The target is the beta subunit of integration host factor, a DNA-bending protein, here from a bacterium of the PVC group. The sequence may cover just one domain.

Target sequence: MTKRNLANRIAKETGLTQQQVLTVIQKTLDSMVEALREGQTIEFRNFGVFDVRERRPRVGRNPHKPDQVVVIPQQKVVRFRPGKTMRDMFRPN

The site lies mostly on arginine-rich strands, interspersed with valine and proline, and extends onto a helix. The starting design is a 93-residue minibinder with three helices.

Starting sequence: NKEEEDEKKAEEIVMLLLKLINAIDNVSYDPKIRKKTLKKLKERAKKLVKITKKLKKKNPKMFGDLYFVAEGLLEEIEEYIKEAEEEIKKEEQ

Here is the predicted structure of the unmutated complex.
């Protein structure tokens, strides 16, 4: 499923044009990126949470020199944690 | 010899750190299961911090980075346990 496919489905269900829906989707995504860049947490009730975590330094191996150990420095990562509804969607009745 | 013994010990610690990192990065989305797993991982991380701290004193070039990584992972696990506890409380309300 692509952004365009989703926009087409929503347009049919809402009576909006495909371009109107695509514009809203793109503005939503751009706003989410900006909020996360600022370190904000994004919570969508009954969906999940996007936040920014500082991942502590790791060790790894150089794939070209597997006996060589490297330290991967601390970095920020975007994390998504699914809400209970999404976690449970395949549970039996 | 001593250098070979230290190299073997360092490799063992790297393998344990890699396993710990993989376990941290693949914890369950379910906060109750995640908390239980993270508590077990915390004990493994504590042992690695203790061992690497001792070895760093005698051979800082070989074990300093391993201690640094182990300490950071312990801190990260403690933060994740607190997050899981908060998520459990929020879902029980």

Every structure and outcome here is computed, and none comes from a binding measurement. Each step makes replacements in the template, meaning the best design so far.

## Step 1: Positions 69 and 76

What happens when binder helix 3 receives two larger side chains, Val69Leu/Glu76Trp?

Prediction: The pair is computed to be strongly unfavorable, with no reliable placement of the binder. In the template, binder Val69 rests against target Pro57, Arg58 and Val59. Binder Glu76 forms a hydrogen bond with the backbone of target Arg56 and a salt bridge with target Arg58. Lost charge or added bulk could be responsible, and neither replacement is kept.

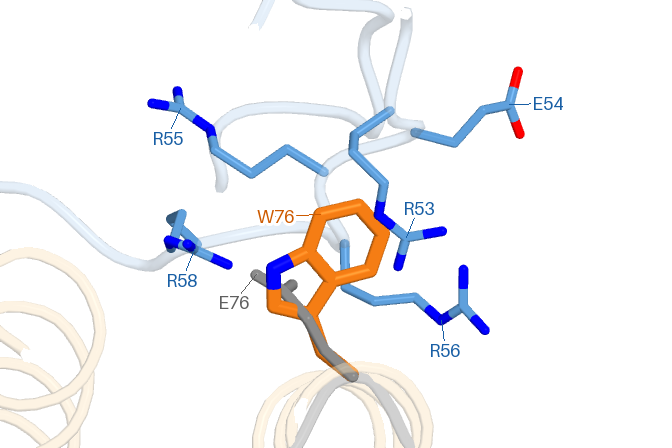
Glu76Trp is laid onto the template's pose near target Arg53, Arg56 and Arg58, with the old side chain gray, the new one orange and target residues blue. Only one of the repeated predictions is pictured each time, with dashes for its possible hydrogen bonds; the text follows the consensus of the predictions, so the two can differ.

## Step 2: Positions 79 and 83

Further along helix 3, how does Glu79Asp/Glu83Lys fare?

Prediction: It is computed to be very unfavorable and is dropped. Binder Glu79 ordinarily pairs with target Arg53 and Arg56, and binder Glu83 with target Arg53, Arg79 and Arg81. The variant yields no trustworthy complex. Aspartate has less reach and lysine puts positive charge among arginines, so either may contribute.

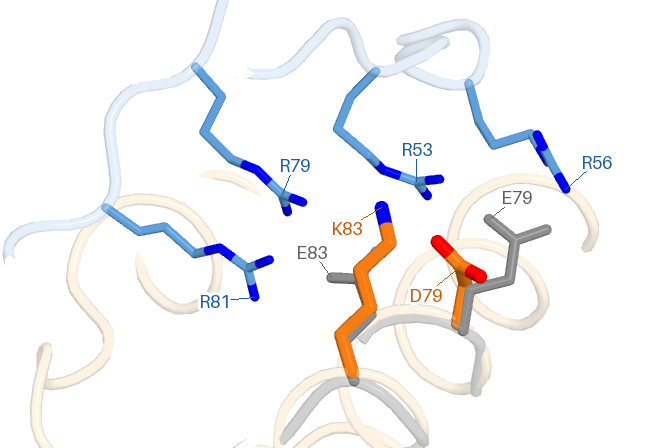
Glu79Asp/Glu83Lys is laid onto the template's pose beside target Arg53, Arg56, Arg79 and Arg81.

## Step 3: Position 83

What does Glu83Pro do on its own?

Prediction: Proline is computed to be highly unfavorable here, and the template stands. The acid that pairs with target Arg53, Arg79 and Arg81 is gone, and the binder's position becomes uncertain. Proline also lacks the backbone NH that a helix uses for hydrogen bonding, so the cost may be structural as well as electrostatic.

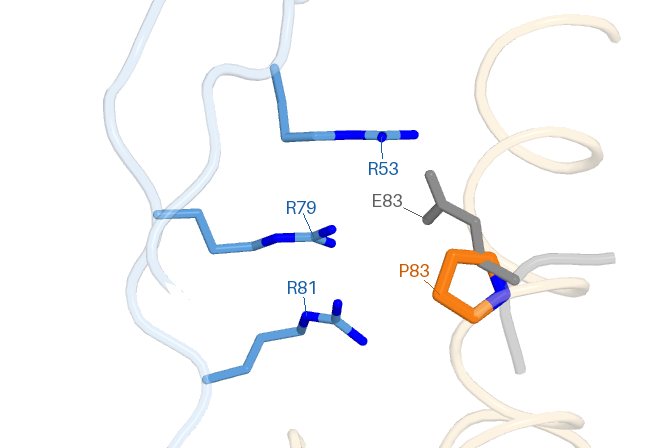
Glu83Pro is shown with target Arg53, Arg79 and Arg81.

## Step 4: Position 69

What follows from trimming a helix 3 side chain with Val69Ala?

Prediction: This replacement is computed to be strongly unfavorable, leaving no dependable binding arrangement. Valine's branched side chain fits against target Pro57, Arg58 and Val59, and alanine's methyl group probably covers too little of that surface. Because it is the only change, the loss points to binder Val69 itself, which stays.

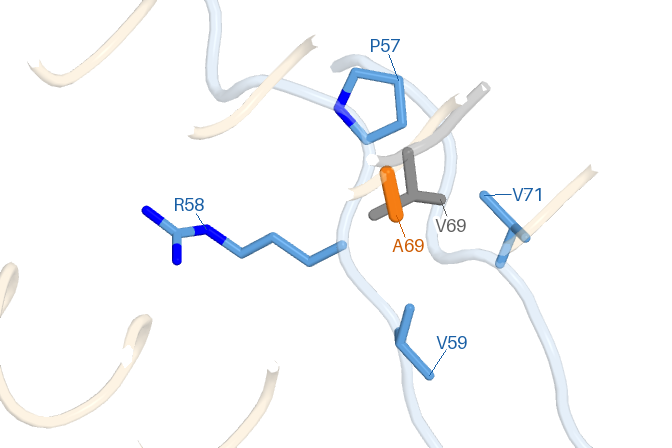
Val69Ala appears beside target Pro57, Arg58, Val59 and Val71.

## Step 5: Position 21

How does a polar replacement in helix 1, Ile21Gln, affect the design?

Prediction: It is computed to be favorable and becomes the template. Isoleucine lies against target Arg58. Glutamine keeps that contact and adds a hydrogen bond to the backbone of target Val59. That bond plausibly explains the gain, since an amide can satisfy an exposed strand backbone as a hydrocarbon cannot. Elsewhere, binder Asp25 gains a salt bridge to target Arg55, while binder Glu83 loses its bridge to target Arg81.

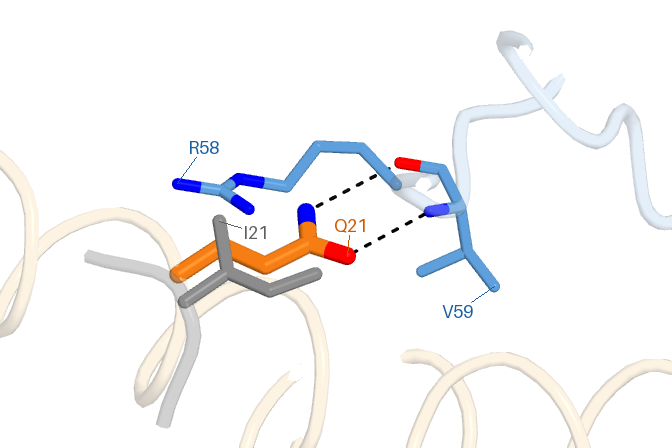
Ile21Gln is drawn with target Arg58 and Val59.

## Step 6: Positions 29 and 91

What of Tyr29Met/Glu91Asp, in the loop after helix 1 and at the end of helix 3?

Prediction: The effect is computed to be about neutral, so the template is unchanged. Binder Tyr29 touches target Pro82 and Arg87, whereas methionine retains only Arg87. Like the glutamate before it, binder Asp91 lies against target Lys84 and pairs with target Arg87, suggesting that a shorter acid suffices. The bridge from binder Glu83 to target Arg81 returns.

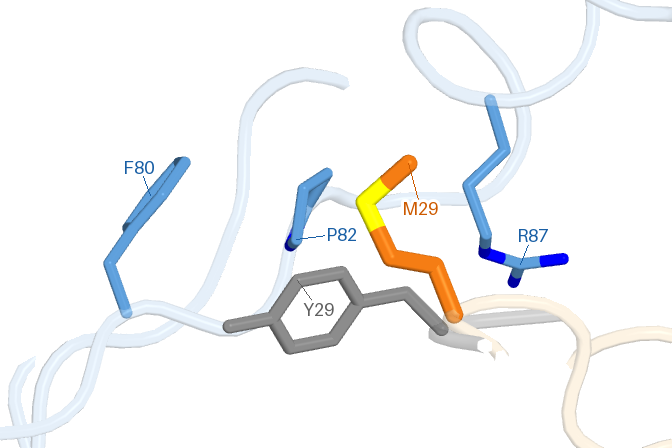
Tyr29Met is shown near target Phe80, Pro82 and Arg87.

## Step 7: Positions 21 and 91

Where does Gln21Trp/Glu91Gln take the design?

Prediction: Together these are computed to be very unfavorable, and both are discarded. No credible complex emerges. Tryptophan may be too bulky where binder Gln21 bonds to the backbone of target Val59, and neutral Gln91 cannot make the binder's salt bridge to target Arg87. Their contributions cannot be separated.

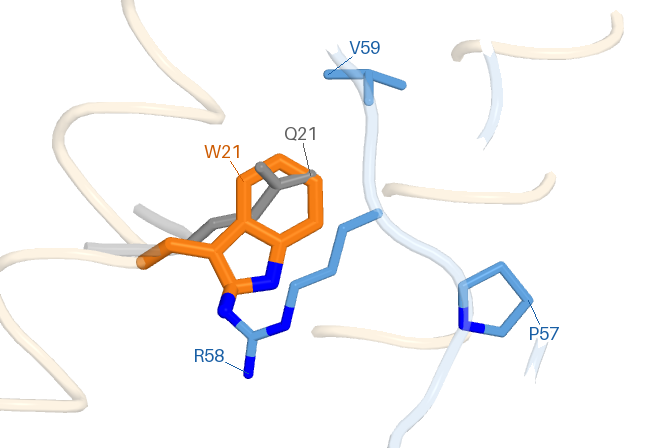
Gln21Trp appears with target Pro57, Arg58 and Val59.

## Step 8: Positions 21 and 66

Suppose helices 1 and 3 change together, with Gln21Met/Leu66Glu?

Prediction: The combination is computed to be strongly unfavorable and is set aside. The binder cannot be placed with confidence. Methionine lacks the amide that bonds to target Val59, while glutamate puts a charge where binder Leu66 meets the nonpolar target Val69. Either mismatch could matter.

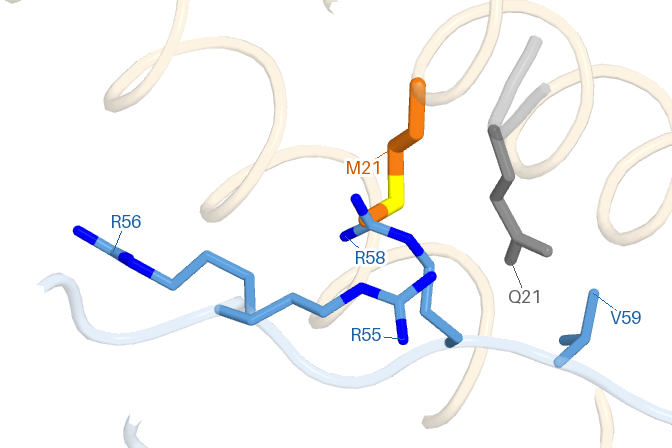
Gln21Met is laid onto the template's pose near target Arg55, Arg56, Arg58 and Val59.

## Step 9: Positions 21 and 30

What comes of Gln21Phe/Asp30Asn, which adds a ring to helix 1 and removes a loop charge?

Prediction: This pair is computed to be unfavorable and is not kept. Binder Phe21 lies against target Arg58 and Val59 without the backbone hydrogen bond. Binder Glu11, Leu18 and Asp25 lose their respective contacts with target Arg61, Val59 and Arg55, suggesting that helix 1 sits differently, although binder Glu83 regains target Arg81. Binder position 30 stays marginal, grazing target Arg87 before and both Arg87 and Arg91 afterward.

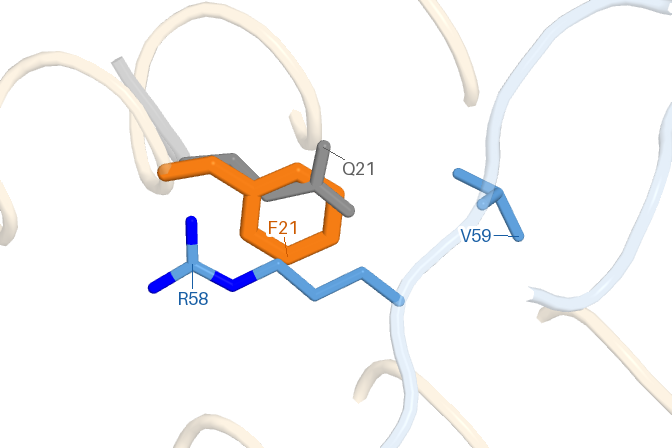
Gln21Phe is drawn beside target Arg58 and Val59.

## Step 10: Position 30

How much does the loop replacement Asp30Ala matter alone?

Prediction: It is computed to be essentially neutral, and the template keeps aspartate. Both side chains only brush target Arg87, and binder Glu83 again picks up target Arg81. The loop charge seems dispensable here, which makes phenylalanine the likelier cause of the previous loss.

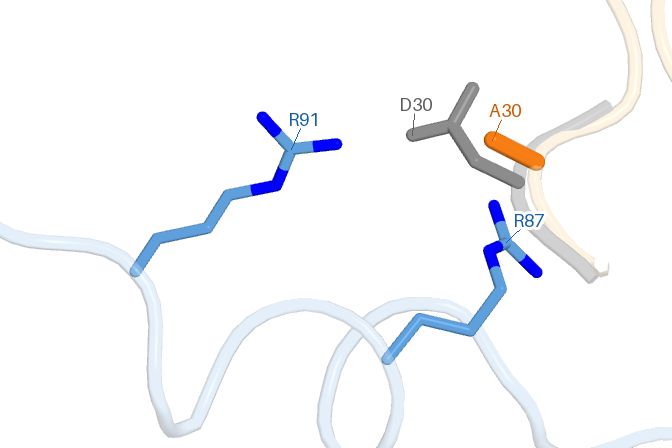
Asp30Ala is shown with target Arg87 and Arg91.

## Step 11: Positions 11 and 90

What results from shortening side chains in helices 1 and 3 with Glu11Asp/Lys90Ala?

Prediction: Little change is computed, and neither is carried forward. Binder Glu11 forms a salt bridge with target Arg61, and binder Lys90 skims target Glu43, but neither successor holds a steady contact. The Arg61 bridge appears expendable, unless the returning link between binder Glu83 and target Arg81 compensates.

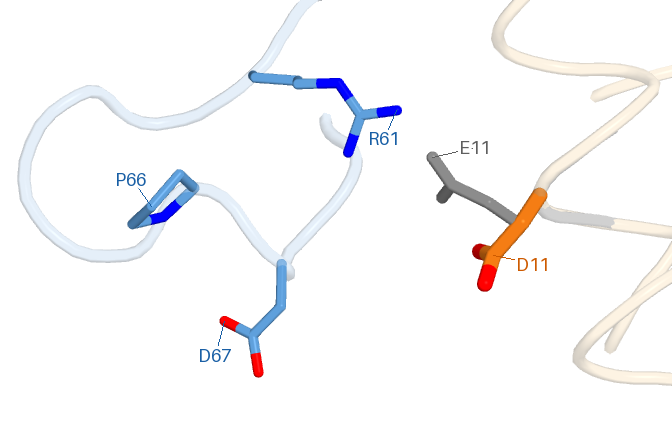
Glu11Asp appears near target Arg61, Pro66 and Asp67.

## Step 12: Positions 11 and 83

How does the design respond to Glu11Lys/Glu83Gln, reversing one charge and neutralizing another?

Prediction: The result is computed to be unfavorable, so the template remains. Binder Lys11 has no lasting contact with target Arg61. Binder Gln83 trades salt bridges to target Arg53 and Arg79 for a hydrogen bond to Arg79, though it also removes a like charge near target Asp51. Binder Glu79 and Glu87 lose their bridges to target Arg53 and Arg87, respectively. Poorer charge pairing along helix 3 is a plausible cause, but the lysine may contribute.

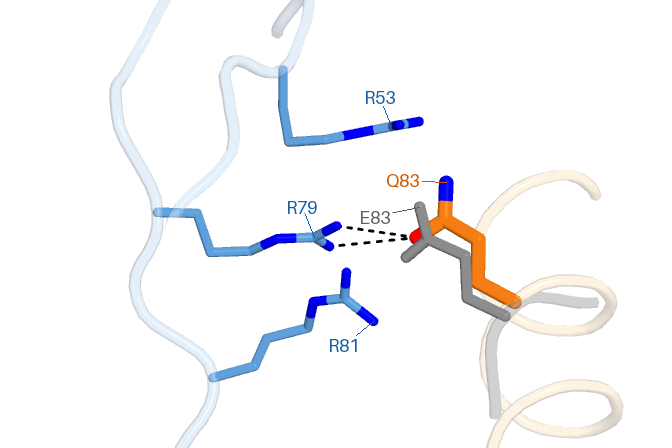
Glu83Gln is drawn with target Arg53, Arg79 and Arg81.

## Step 13: Positions 22 and 29

What does Asn22Pro/Tyr29Asp do in helix 1 and the following loop?

Prediction: The pair is computed to be favorable, and both replacements enter the template. Binder position 22 makes no steady target contact before or after. Binder Asp29 touches target Pro82 and Arg87, as tyrosine does, and binder Arg34 now rests against target Arg81. These contacts do not clearly explain the gain. An acid may suit the positive surroundings, or proline may adjust the helix, but neither is tested alone.

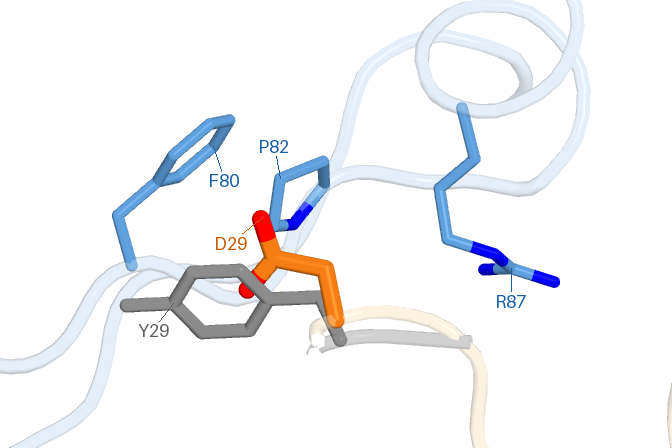
Tyr29Asp is shown beside target Phe80, Pro82 and Arg87.

## Step 14: Positions 14 and 83

On this template, what is the effect of Val14Arg/Glu83Pro in helices 1 and 3?

Prediction: It is computed to be highly unfavorable and is rejected. Binder Arg14 preserves valine's contact with target Val69. Binder Pro83, however, gives up the bridges to target Arg53 and Arg79 and scarcely reaches Arg53. Binder Glu79 also loses its bridge to that arginine, while binder Tyr80 settles against it. Step 3 makes proline the main suspect, without clearing Arg14.

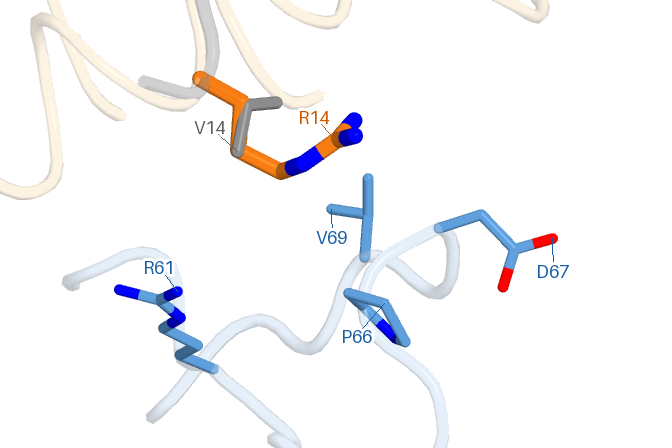
Val14Arg appears with target Arg61, Pro66, Asp67 and Val69.

## Step 15: Positions 1 and 18

What about Asn1Ser/Leu18Met, at the binder's N terminus and in helix 1?

Prediction: These are computed to be roughly neutral and are not adopted. Binder position 1 has no stable target contact in either form. Binder Leu18 touches target Val59, whereas methionine lies against target Arg61, perhaps exchanging one modest contact for another.

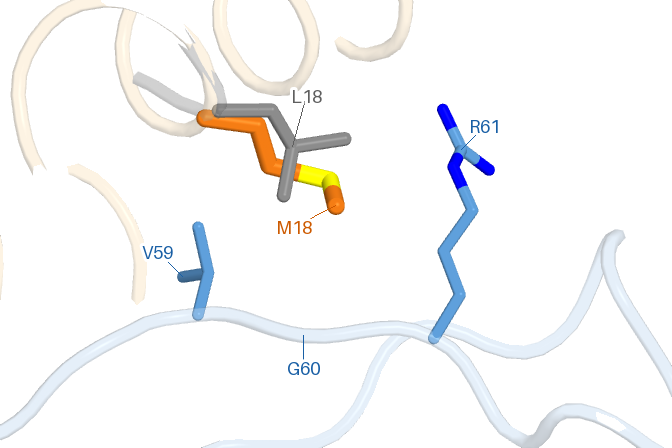
Leu18Met is drawn near target Val59, Gly60 and Arg61.

## Step 16: Positions 69 and 76

How does helix 3 respond to the more hydrophobic Val69Phe/Glu76Leu?

Prediction: This variant is computed to be strongly unfavorable, with no convincing bound structure, and the template holds. Binder Val69 nestles among target Pro57, Arg58, Val59 and Val71, where phenylalanine may not fit. Leucine can make neither binder Glu76's hydrogen bond to target Arg56 nor its salt bridge to target Arg58. As in step 1, the causes are entangled.

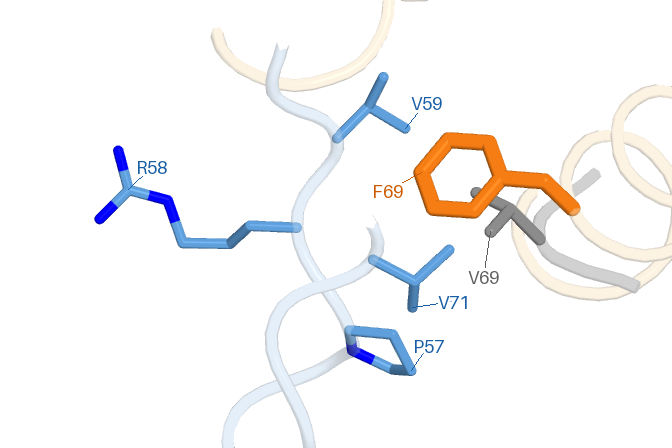
Val69Phe is shown with target Pro57, Arg58, Val59 and Val71.

## Step 17: Positions 8 and 18

What happens with Lys8Ala/Leu18Met, both in helix 1?

Prediction: The pair is computed to make little difference, and the template is retained. Binder position 8 has no persistent target contact as lysine or alanine. Binder Met18 again exchanges leucine's contact with target Val59 for one with target Arg61, suggesting some freedom here.

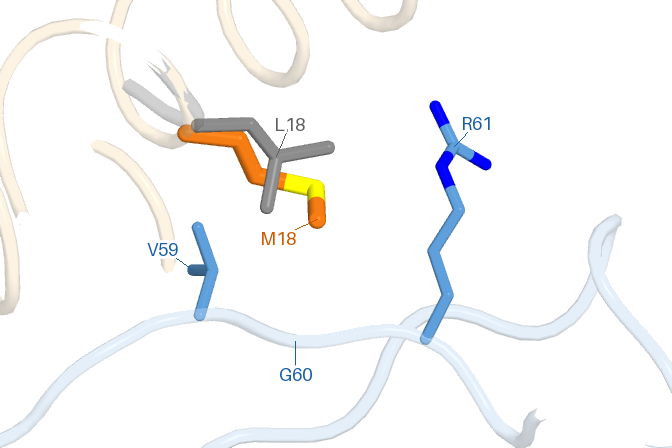
Leu18Met appears beside target Val59, Gly60 and Arg61.

## What the predictions favor

The best design is the template from step 13. It carries Ile21Gln/Asn22Pro/Tyr29Asp and is computed to be far more favorable than the start, with a confidently predicted interface.

Final sequence: NKEEEDEKKAEEIVMLLLKLQPAIDNVSDDPKIRKKTLKKLKERAKKLVKITKKLKKKNPKMFGDLYFVAEGLLEEIEEYIKEAEEEIKKEEQ

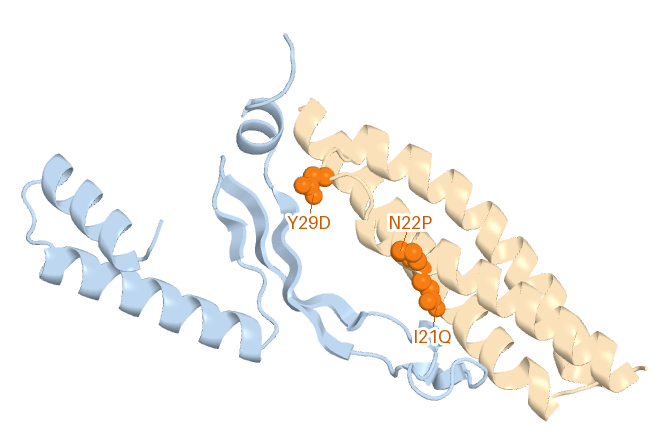
The final complex shows the target in pale blue and the binder in pale orange, with the side chains changed by Ile21Gln/Asn22Pro/Tyr29Asp as orange spheres.

The predictions favor a binder that fits closely along target Arg56 to Val59 and offers acids to the surrounding arginines. At binder position 69 they favor valine: alanine is much poorer, as are larger residues, though those are tried only alongside the loss of Glu76. At binder position 21 they favor glutamine, which combines side-chain packing with a hydrogen bond to the target backbone.

Along helix 3, they favor keeping binder Glu76, Glu79 and Glu83 opposite target Arg53, Arg56, Arg58 and Arg79, although most of that evidence comes from paired replacements. Binder Pro22 and Asp29 are favored as a pair. Binder positions 1, 8, 11, 18, 30, 90 and 91 each tolerate a mild change or trimming without gain.

The changes to avoid are resizing binder Val69, putting large hydrophobic groups at position 21, and stripping charge from the central acids of helix 3, above all with proline at position 83.